# Mutants of a minibinder against a Clytia hemisphaerica protein

The target was the cnidarian restricted protein of Clytia hemisphaerica, or possibly one domain of it.

Target sequence: ILIGDKLGSPTLPAEIPEDEFEMFLRLLKTFEPNLGGSILKRLYIKNNNTIPPVYSLQNITDVQLQDSTTTQKPSYKKWMTQTKQIHNLLHRAATIAREKQLMSDEITEKYLLS

Starting binder: QSALRRLLRALEAKLIAAQRALRKLRKAGNIEAYRAVKKLADYILDAIEAVRKRLQEEEEKEKKEEKEQ

Computed backbone of the complex, before any changes:
Amino acid sequence: ILIGDKLGSPTLPAEIPEDEFEMFLRLLKTFEPNLGGSILKRLYIKNNNTIPPVYSLQNITDVQLQDSTTTQKPSYKKWMTQTKQIHNLLHRAATIAREKQLMSDEITEKYLLS
Amino acid sequence: QSALRRLLRALEAKLIAAQRALRKLRKAGNIEAYRAVKKLADYILDAIEAVRKRLQEEEEKEKKEEKEQ
């Protein structure tokens, strides 16, 4: 079952469980430090109001409000580019997790099949 | 080196088991157990990284010694 995205772009999960997201950050930092995996933390914000916490994908409106170049037309193309980048990072992290036998196929499949 | 590889495989198996437990504990809403297992999983991952680093260092040392002969 696909987790919906906010703009009809590639299927990004709206929420990622805390334990899975933090594993992905560690794997990208360790094995792909030049890919800029830290951007995941900019677009997925930890929600401590859930039990246990999840990381939630920011709405396009929230991203646009934080853009320091607010005199420009809305940055839909920039958002789509970032969406592709996030998809690729999640896919790469899940691939590393599977190849290194650090996560089961059951967990990684939802990131690799989207 | 054989002992380190055996330890690495054991740690990897334990991490998979912990991750499976985390999924079950999330679904059950058992936050206290979830937190405990999450700490354990993080510790196991730290250990895996340390063992992998040590294995890499031993492999590099062996290549150096072969080159010098």

Every structure and effect reported here came from computational prediction, not from measurement.

## 1. L45F

The predicted consequence of L45F was much better binding. Leucine at this position on the binder's second helix had packed against target M23 and R26. Phenylalanine kept both and also reached target L27, suggesting that its broad ring covered a greasy patch more fully. The mutant replaced the starting design as the reference.

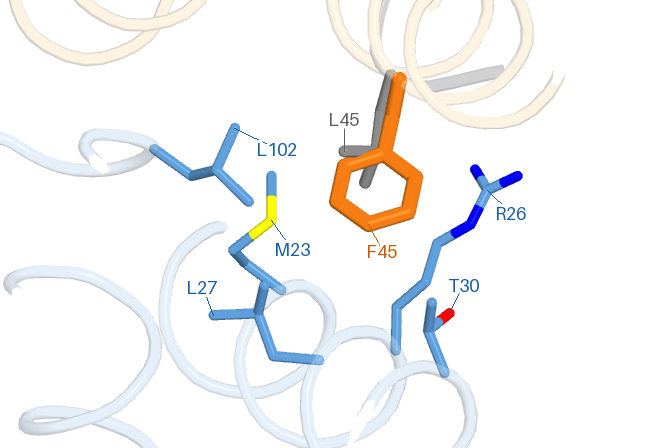
L45F beside target M23, R26, L27, T30 and L102, with the old side chain gray, the new one orange and the target's residues blue. Here and below, any dashes link polar atoms that lie close in one sampled model; the text follows the consensus of the predictions, so the two can differ.

## 2. R20D

Introducing R20D left the predicted affinity about where it had been. The arginine, on the binder's first helix, had only grazed target S104, while aspartate put a negative charge near target E106. The position probably lay too far toward the rim for this repulsion to matter. The reference was retained.

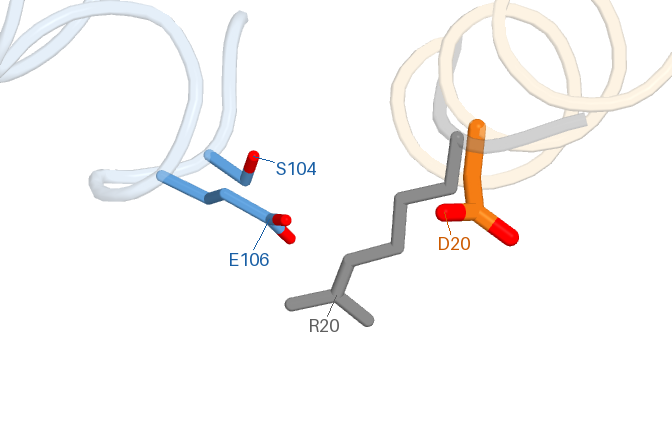
R20D with target S104 and E106.

## 3. D42N/I48V

The outcome of D42N/I48V, both on the second helix, was a less stable modelled complex. Binder N42 gained a backbone hydrogen bond with target R26, which the aspartate had scarcely met, but the shorter V48 nearly lost contact with target L102. Binder Q19 also lost its hydrogen bond to the L102 backbone. Loosening around that leucine may have outweighed the new contacts, though neither mutation could be blamed alone. Both were dropped.

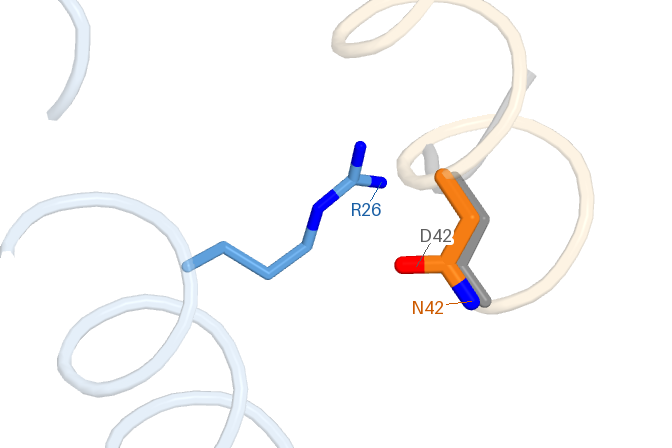
D42N with target R26.

## 4. L15F

Set against the reference, L15F fell far behind in predicted binding. Binder L15 had rested on target M23 and L102, whereas phenylalanine found no lasting contact, and binder Y34 lost its hydrogen bond to the backbone of target D19. The phenyl ring was probably too bulky for this site, so leucine stayed.

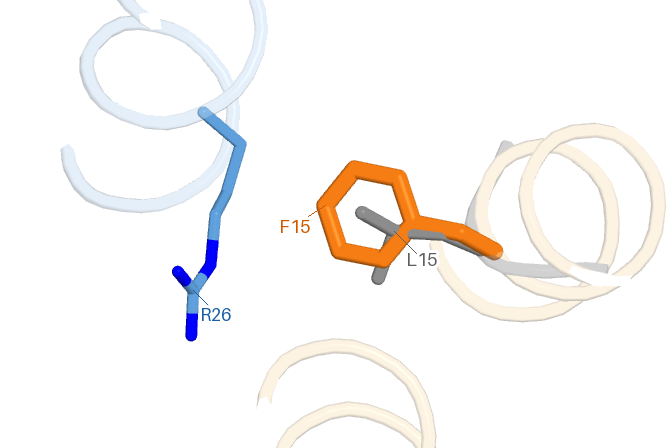
L15F with target R26, the old binder overlaid on the mutant's pose.

## 5. L22F/D46V

With L22F/D46V, predicted binding worsened sharply, and the binder could not be placed on the target with confidence. Binder L22 had packed against target D19, and binder D46 had formed a salt bridge with target R26. Crowding by the ring or loss of the charge pair could have been responsible. The mutant was discarded.

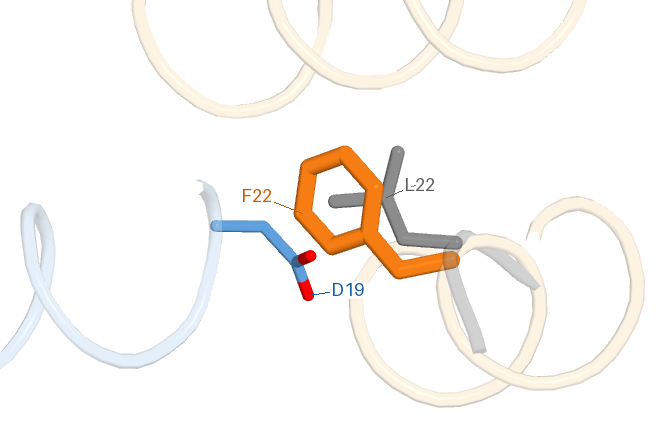
L22F with target D19, the mutant overlaid on the reference pose.

## 6. R23E/R26Y

Introducing R23E/R26Y into the first helix greatly lowered the predicted affinity and left the binding position uncertain. Binder R26 had formed salt bridges with target D19 and E20 while lying against P17 and P52, and binder R23 had brushed target E106 and I107. Removing two positive charges and adding a negative one plausibly clashed with this acidic surface. Both arginines were kept.

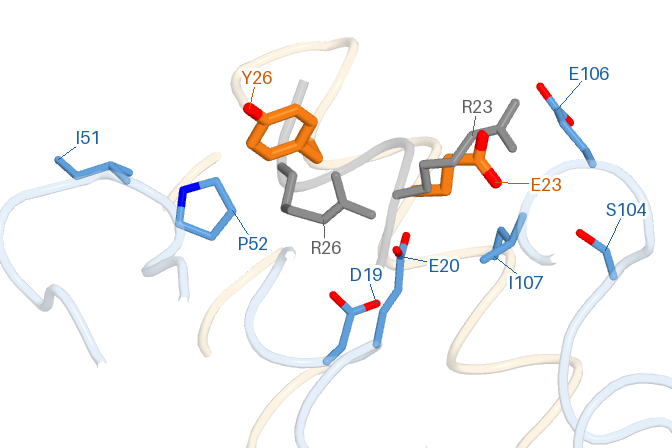
R23E/R26Y with target D19, E20, I51, P52, S104, E106 and I107.

## 7. Y34L/D46E

Y34L/D46E strongly destabilized the modelled complex, and no reliable arrangement emerged. Binder Y34 had hydrogen-bonded to target E18 and D19 and packed against D19 and P52, but a leucine side chain cannot form hydrogen bonds. Glutamate preserved the charge of binder D46, although its extra length may have misaligned the salt bridge to target R26. The two effects were not separated, and neither mutation was adopted.

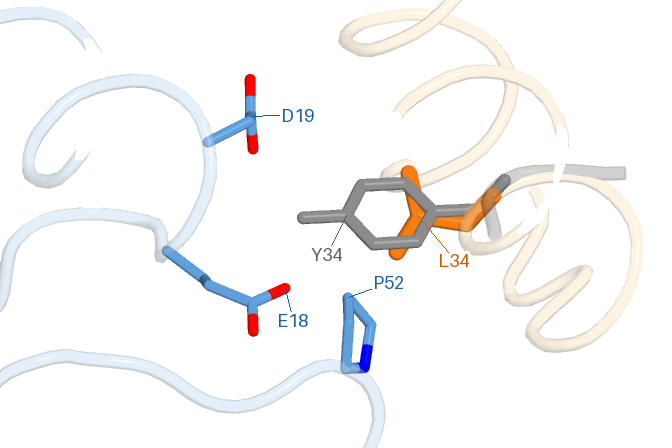
Y34L with target E18, D19 and P52, the mutant overlaid on the reference pose.

## 8. E12Q/Q19M

E12Q/Q19M outperformed the reference in predicted binding. On the first helix, E12 had made only glancing contact, whereas Q12 hydrogen-bonded to the backbone of target K100 and packed against Q101. Binder M19 gave up the glutamine's hydrogen bond to the target L102 backbone but lay against both M23 and M103, as a flexible nonpolar chain readily can. Either change could have helped, and the pair was carried into the new reference.

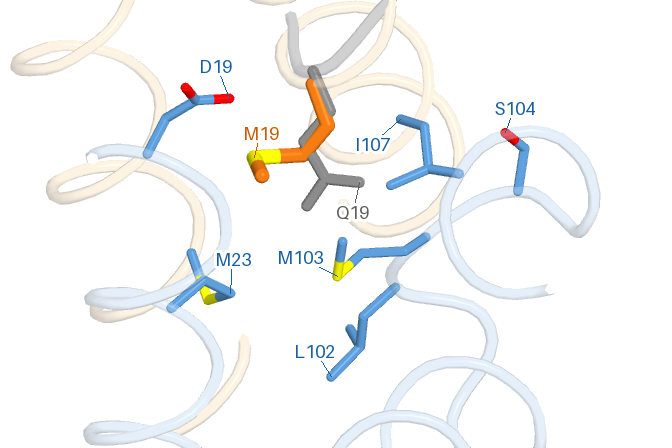
Q19M with target D19, M23, L102, M103, S104 and I107.

## 9. R20H/R26T

For R20H/R26T, the prediction was weaker binding. Binder H20 made no persistent contact, but the arginine there had made few. Binder T26 still touched target P52, yet lost P17 and the salt bridges to D19 and E20. Since position 20 had already tolerated a charge reversal, those lost bridges were the likelier cause. The reference stood.

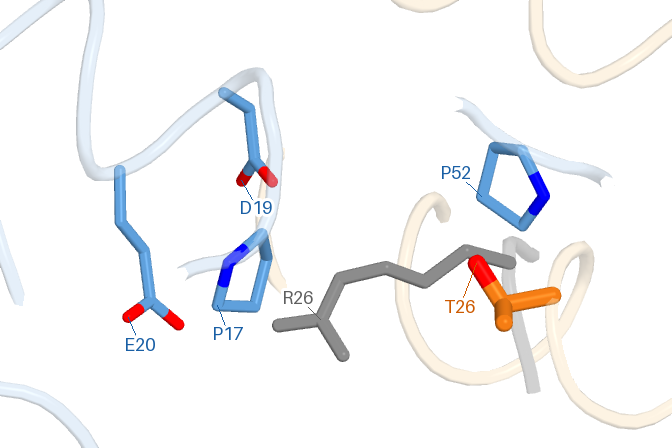
R26T with target P17, D19, E20 and P52.

## 10. L15H/R20E

Introducing L15H/R20E kept the predicted affinity roughly level. Binder H15 retained the leucine's packing on target L102, added M23 and hydrogen-bonded to the L102 backbone, so a ring smaller and more polar than phenylalanine's apparently fitted. Binder E20 bonded to target S104 and packed against I107, but sat near the like-charged E106. Gains and losses may have cancelled, and neither mutation was kept.

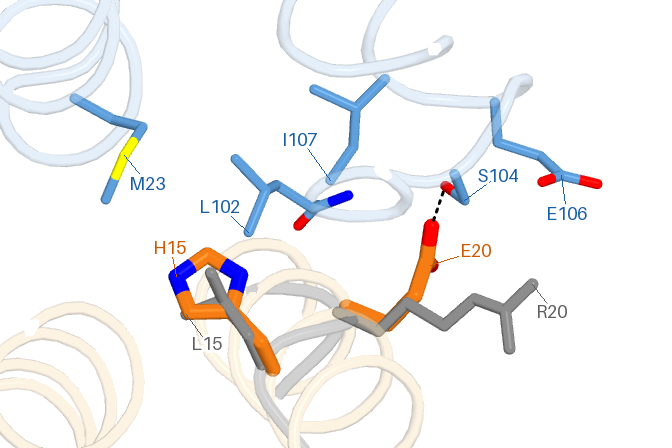
L15H/R20E with target M23, L102, S104, E106 and I107.

## 11. R23A

The outcome of R23A was a far less stable modelled complex, with the binder in a different pose. In the current reference, binder R23 had packed against target E106 and formed a salt bridge with it. Alanine had neither the reach nor the charge, and made no lasting contact. This single mutation suggested that the arginine helped to hold the binder in register, and it was rejected.

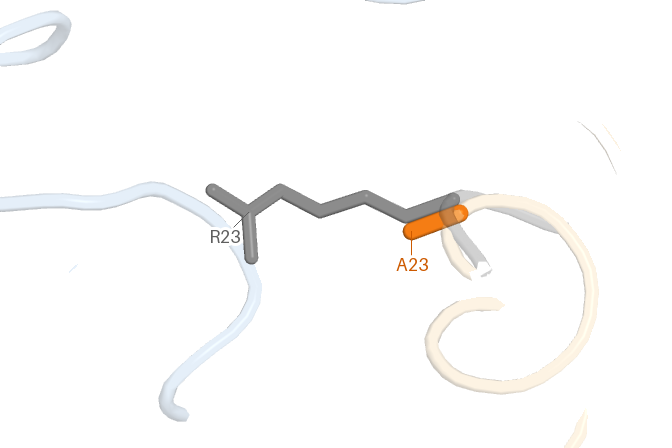
R23A, with the old binder overlaid on the mutant's pose and no target residue near enough to draw.

## 12. Q12E/K61R

Q12E/K61R roughly matched the reference in predicted binding. Restoring glutamate at binder position 12 removed the contacts with target K100 and Q101, while position 61 had no stable contact with either side chain. This hinted that M19 had mattered more than Q12 in their shared gain. The contacts did not explain why losing the bridge from binder R23 to target E106 was also tolerated. The reference was unchanged.

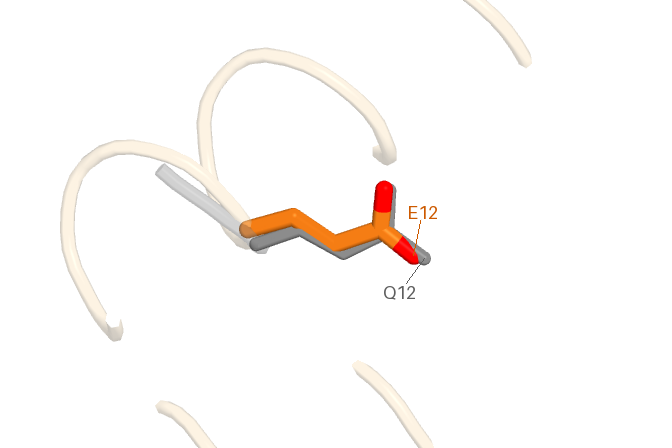
Q12E, with the old binder overlaid on the mutant's pose and no target residue near enough to draw.

## 13. Q12N/I48T

With Q12N/I48T, predicted binding held about steady. The shorter binder N12 no longer engaged target K100 or Q101, and the smaller, polar T48 came away from target L102. Neither set of contacts therefore seemed essential in this background, which cautioned against blaming valine alone for the D42N/I48V result. The mutant was not adopted.

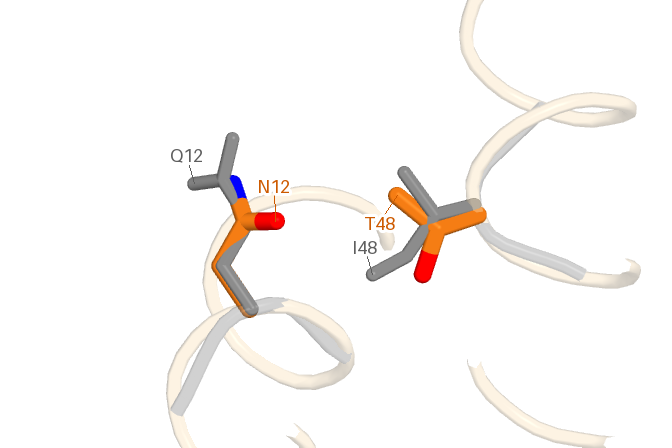
Q12N/I48T, with the old binder overlaid on the mutant's pose and no target residue near enough to draw.

## 14. R20D/R52Y

Introducing R20D/R52Y raised the predicted affinity. Binder R52 had packed against target F31 with its charge close to target K100. Tyrosine kept the packing and removed that repulsion, and binder F45 now also reached F31. Binder D20 hydrogen-bonded to target S104 despite lying near E106. R20D alone had been neutral in an earlier reference, which pointed toward the tyrosine without proving its role. The double mutant became the reference.

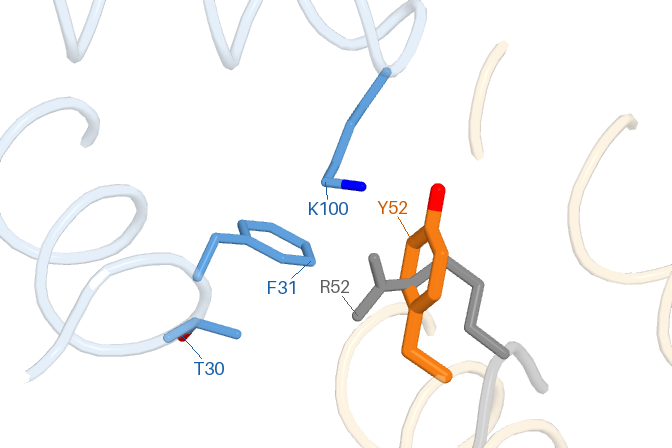
R52Y with target T30, F31 and K100.

## 15. I16Q/I31V

I16Q/I31V left the stability of the modelled complex essentially unchanged. Binder I16 had packed along target Q101, L102 and M103, and glutamine covered much the same loop while hydrogen-bonding to the Q101 backbone. Binder V31 still touched target I51, as isoleucine had. With the packing largely preserved, there was apparently little to gain or lose, and both isoleucines stayed.

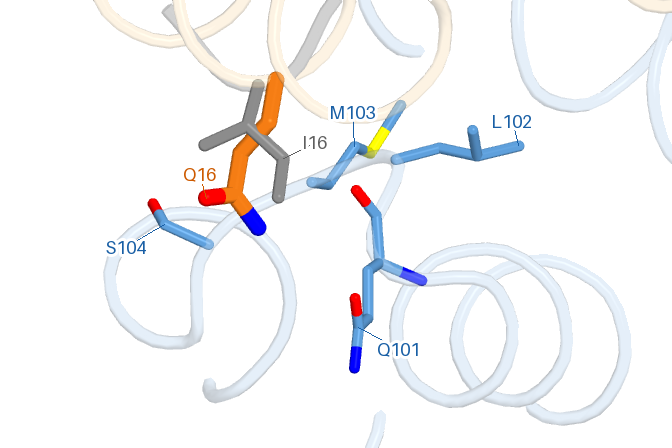
I16Q with target Q101, L102, M103 and S104.

## 16. I16L/M19H

Compared with the reference, I16L/M19H drew level in predicted binding. Binder L16 met the same target loop residues as isoleucine, and binder H19 took over the methionine's contacts with target M23 and M103. Covering these surfaces seemed to matter more than the exact side chain used. The reference remained in place.

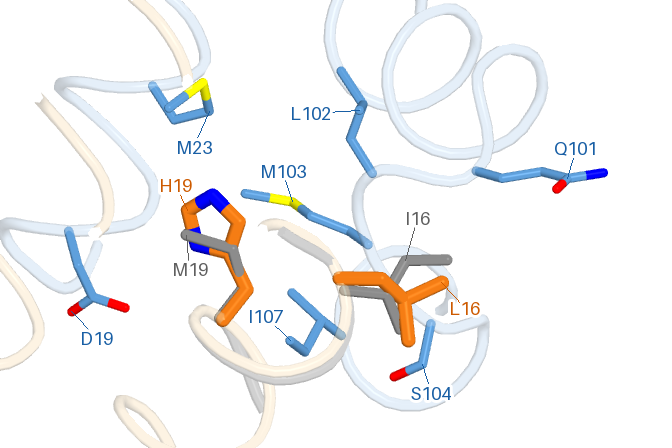
I16L/M19H with target D19, M23, Q101, L102, M103, S104 and I107.

## 17. D42Q

D42Q had little consequence for predicted binding. Binder D42 had by now formed a salt bridge and a backbone hydrogen bond with target R26, which glutamine only skimmed. Binder D46 and E49 also paired with that arginine, probably making a third acid dispensable. The mutation was not carried forward.

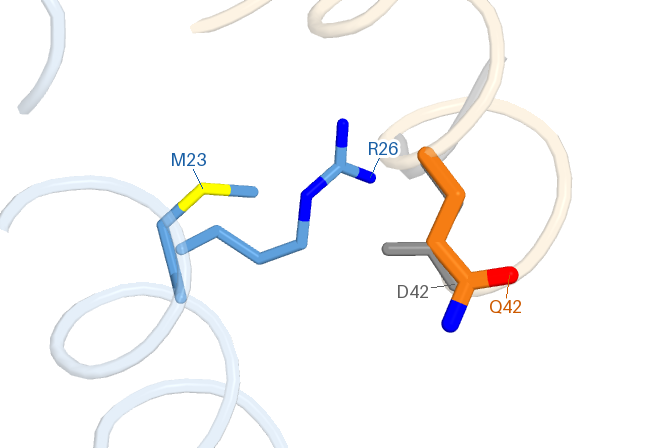
D42Q with target M23 and R26.

## What the predictions favored

The best design was mutant 14, which carried E12Q/Q19M/R20D/L45F/R52Y. Its interface was modelled with confidence, and it was predicted to bind far better than the starting design.

Final binder: QSALRRLLRALQAKLIAAMDALRKLRKAGNIEAYRAVKKLADYIFDAIEAVYKRLQEEEEKEKKEEKEQ

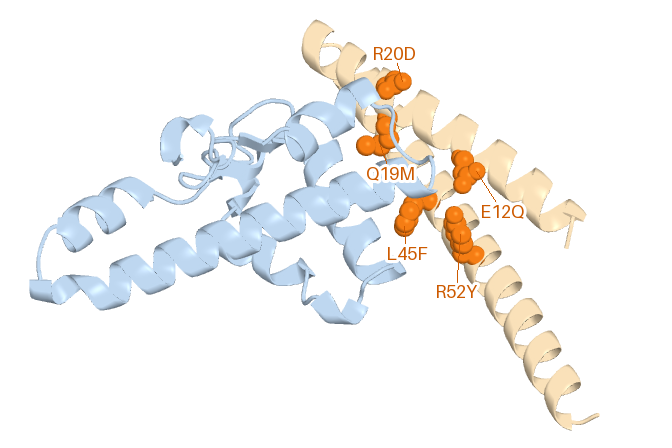
The final complex, with the target pale blue, the binder pale orange and the side chains that differ from the start as orange spheres.

The predictions favored broad nonpolar packing. The clearest case was phenylalanine at binder position 45, which ended up against target M23, R26, L27, T30 and F31. Tyrosine at 52 beside target F31 and methionine or histidine at 19 against target M23 and M103 also suited the surface, though each was tested only alongside another mutation. Against target L102, binder position 15 accepted leucine or histidine.

Around this packing, the favored designs had arginines at binder positions 23 and 26, facing target E106 and the D19/E20 pair respectively. They also kept binder Y34 bonded to target E18 and D19, L22 against target D19, and D46 paired with target R26. Of these, only R23 was tested alone. Binder positions 12, 16, 20, 31 and 42 were more forgiving.

The predictions argued against phenylalanine at binder position 15, against removing the positive side chains that faced the target's acids, and, less directly, against disturbing binder L22, Y34 or D46.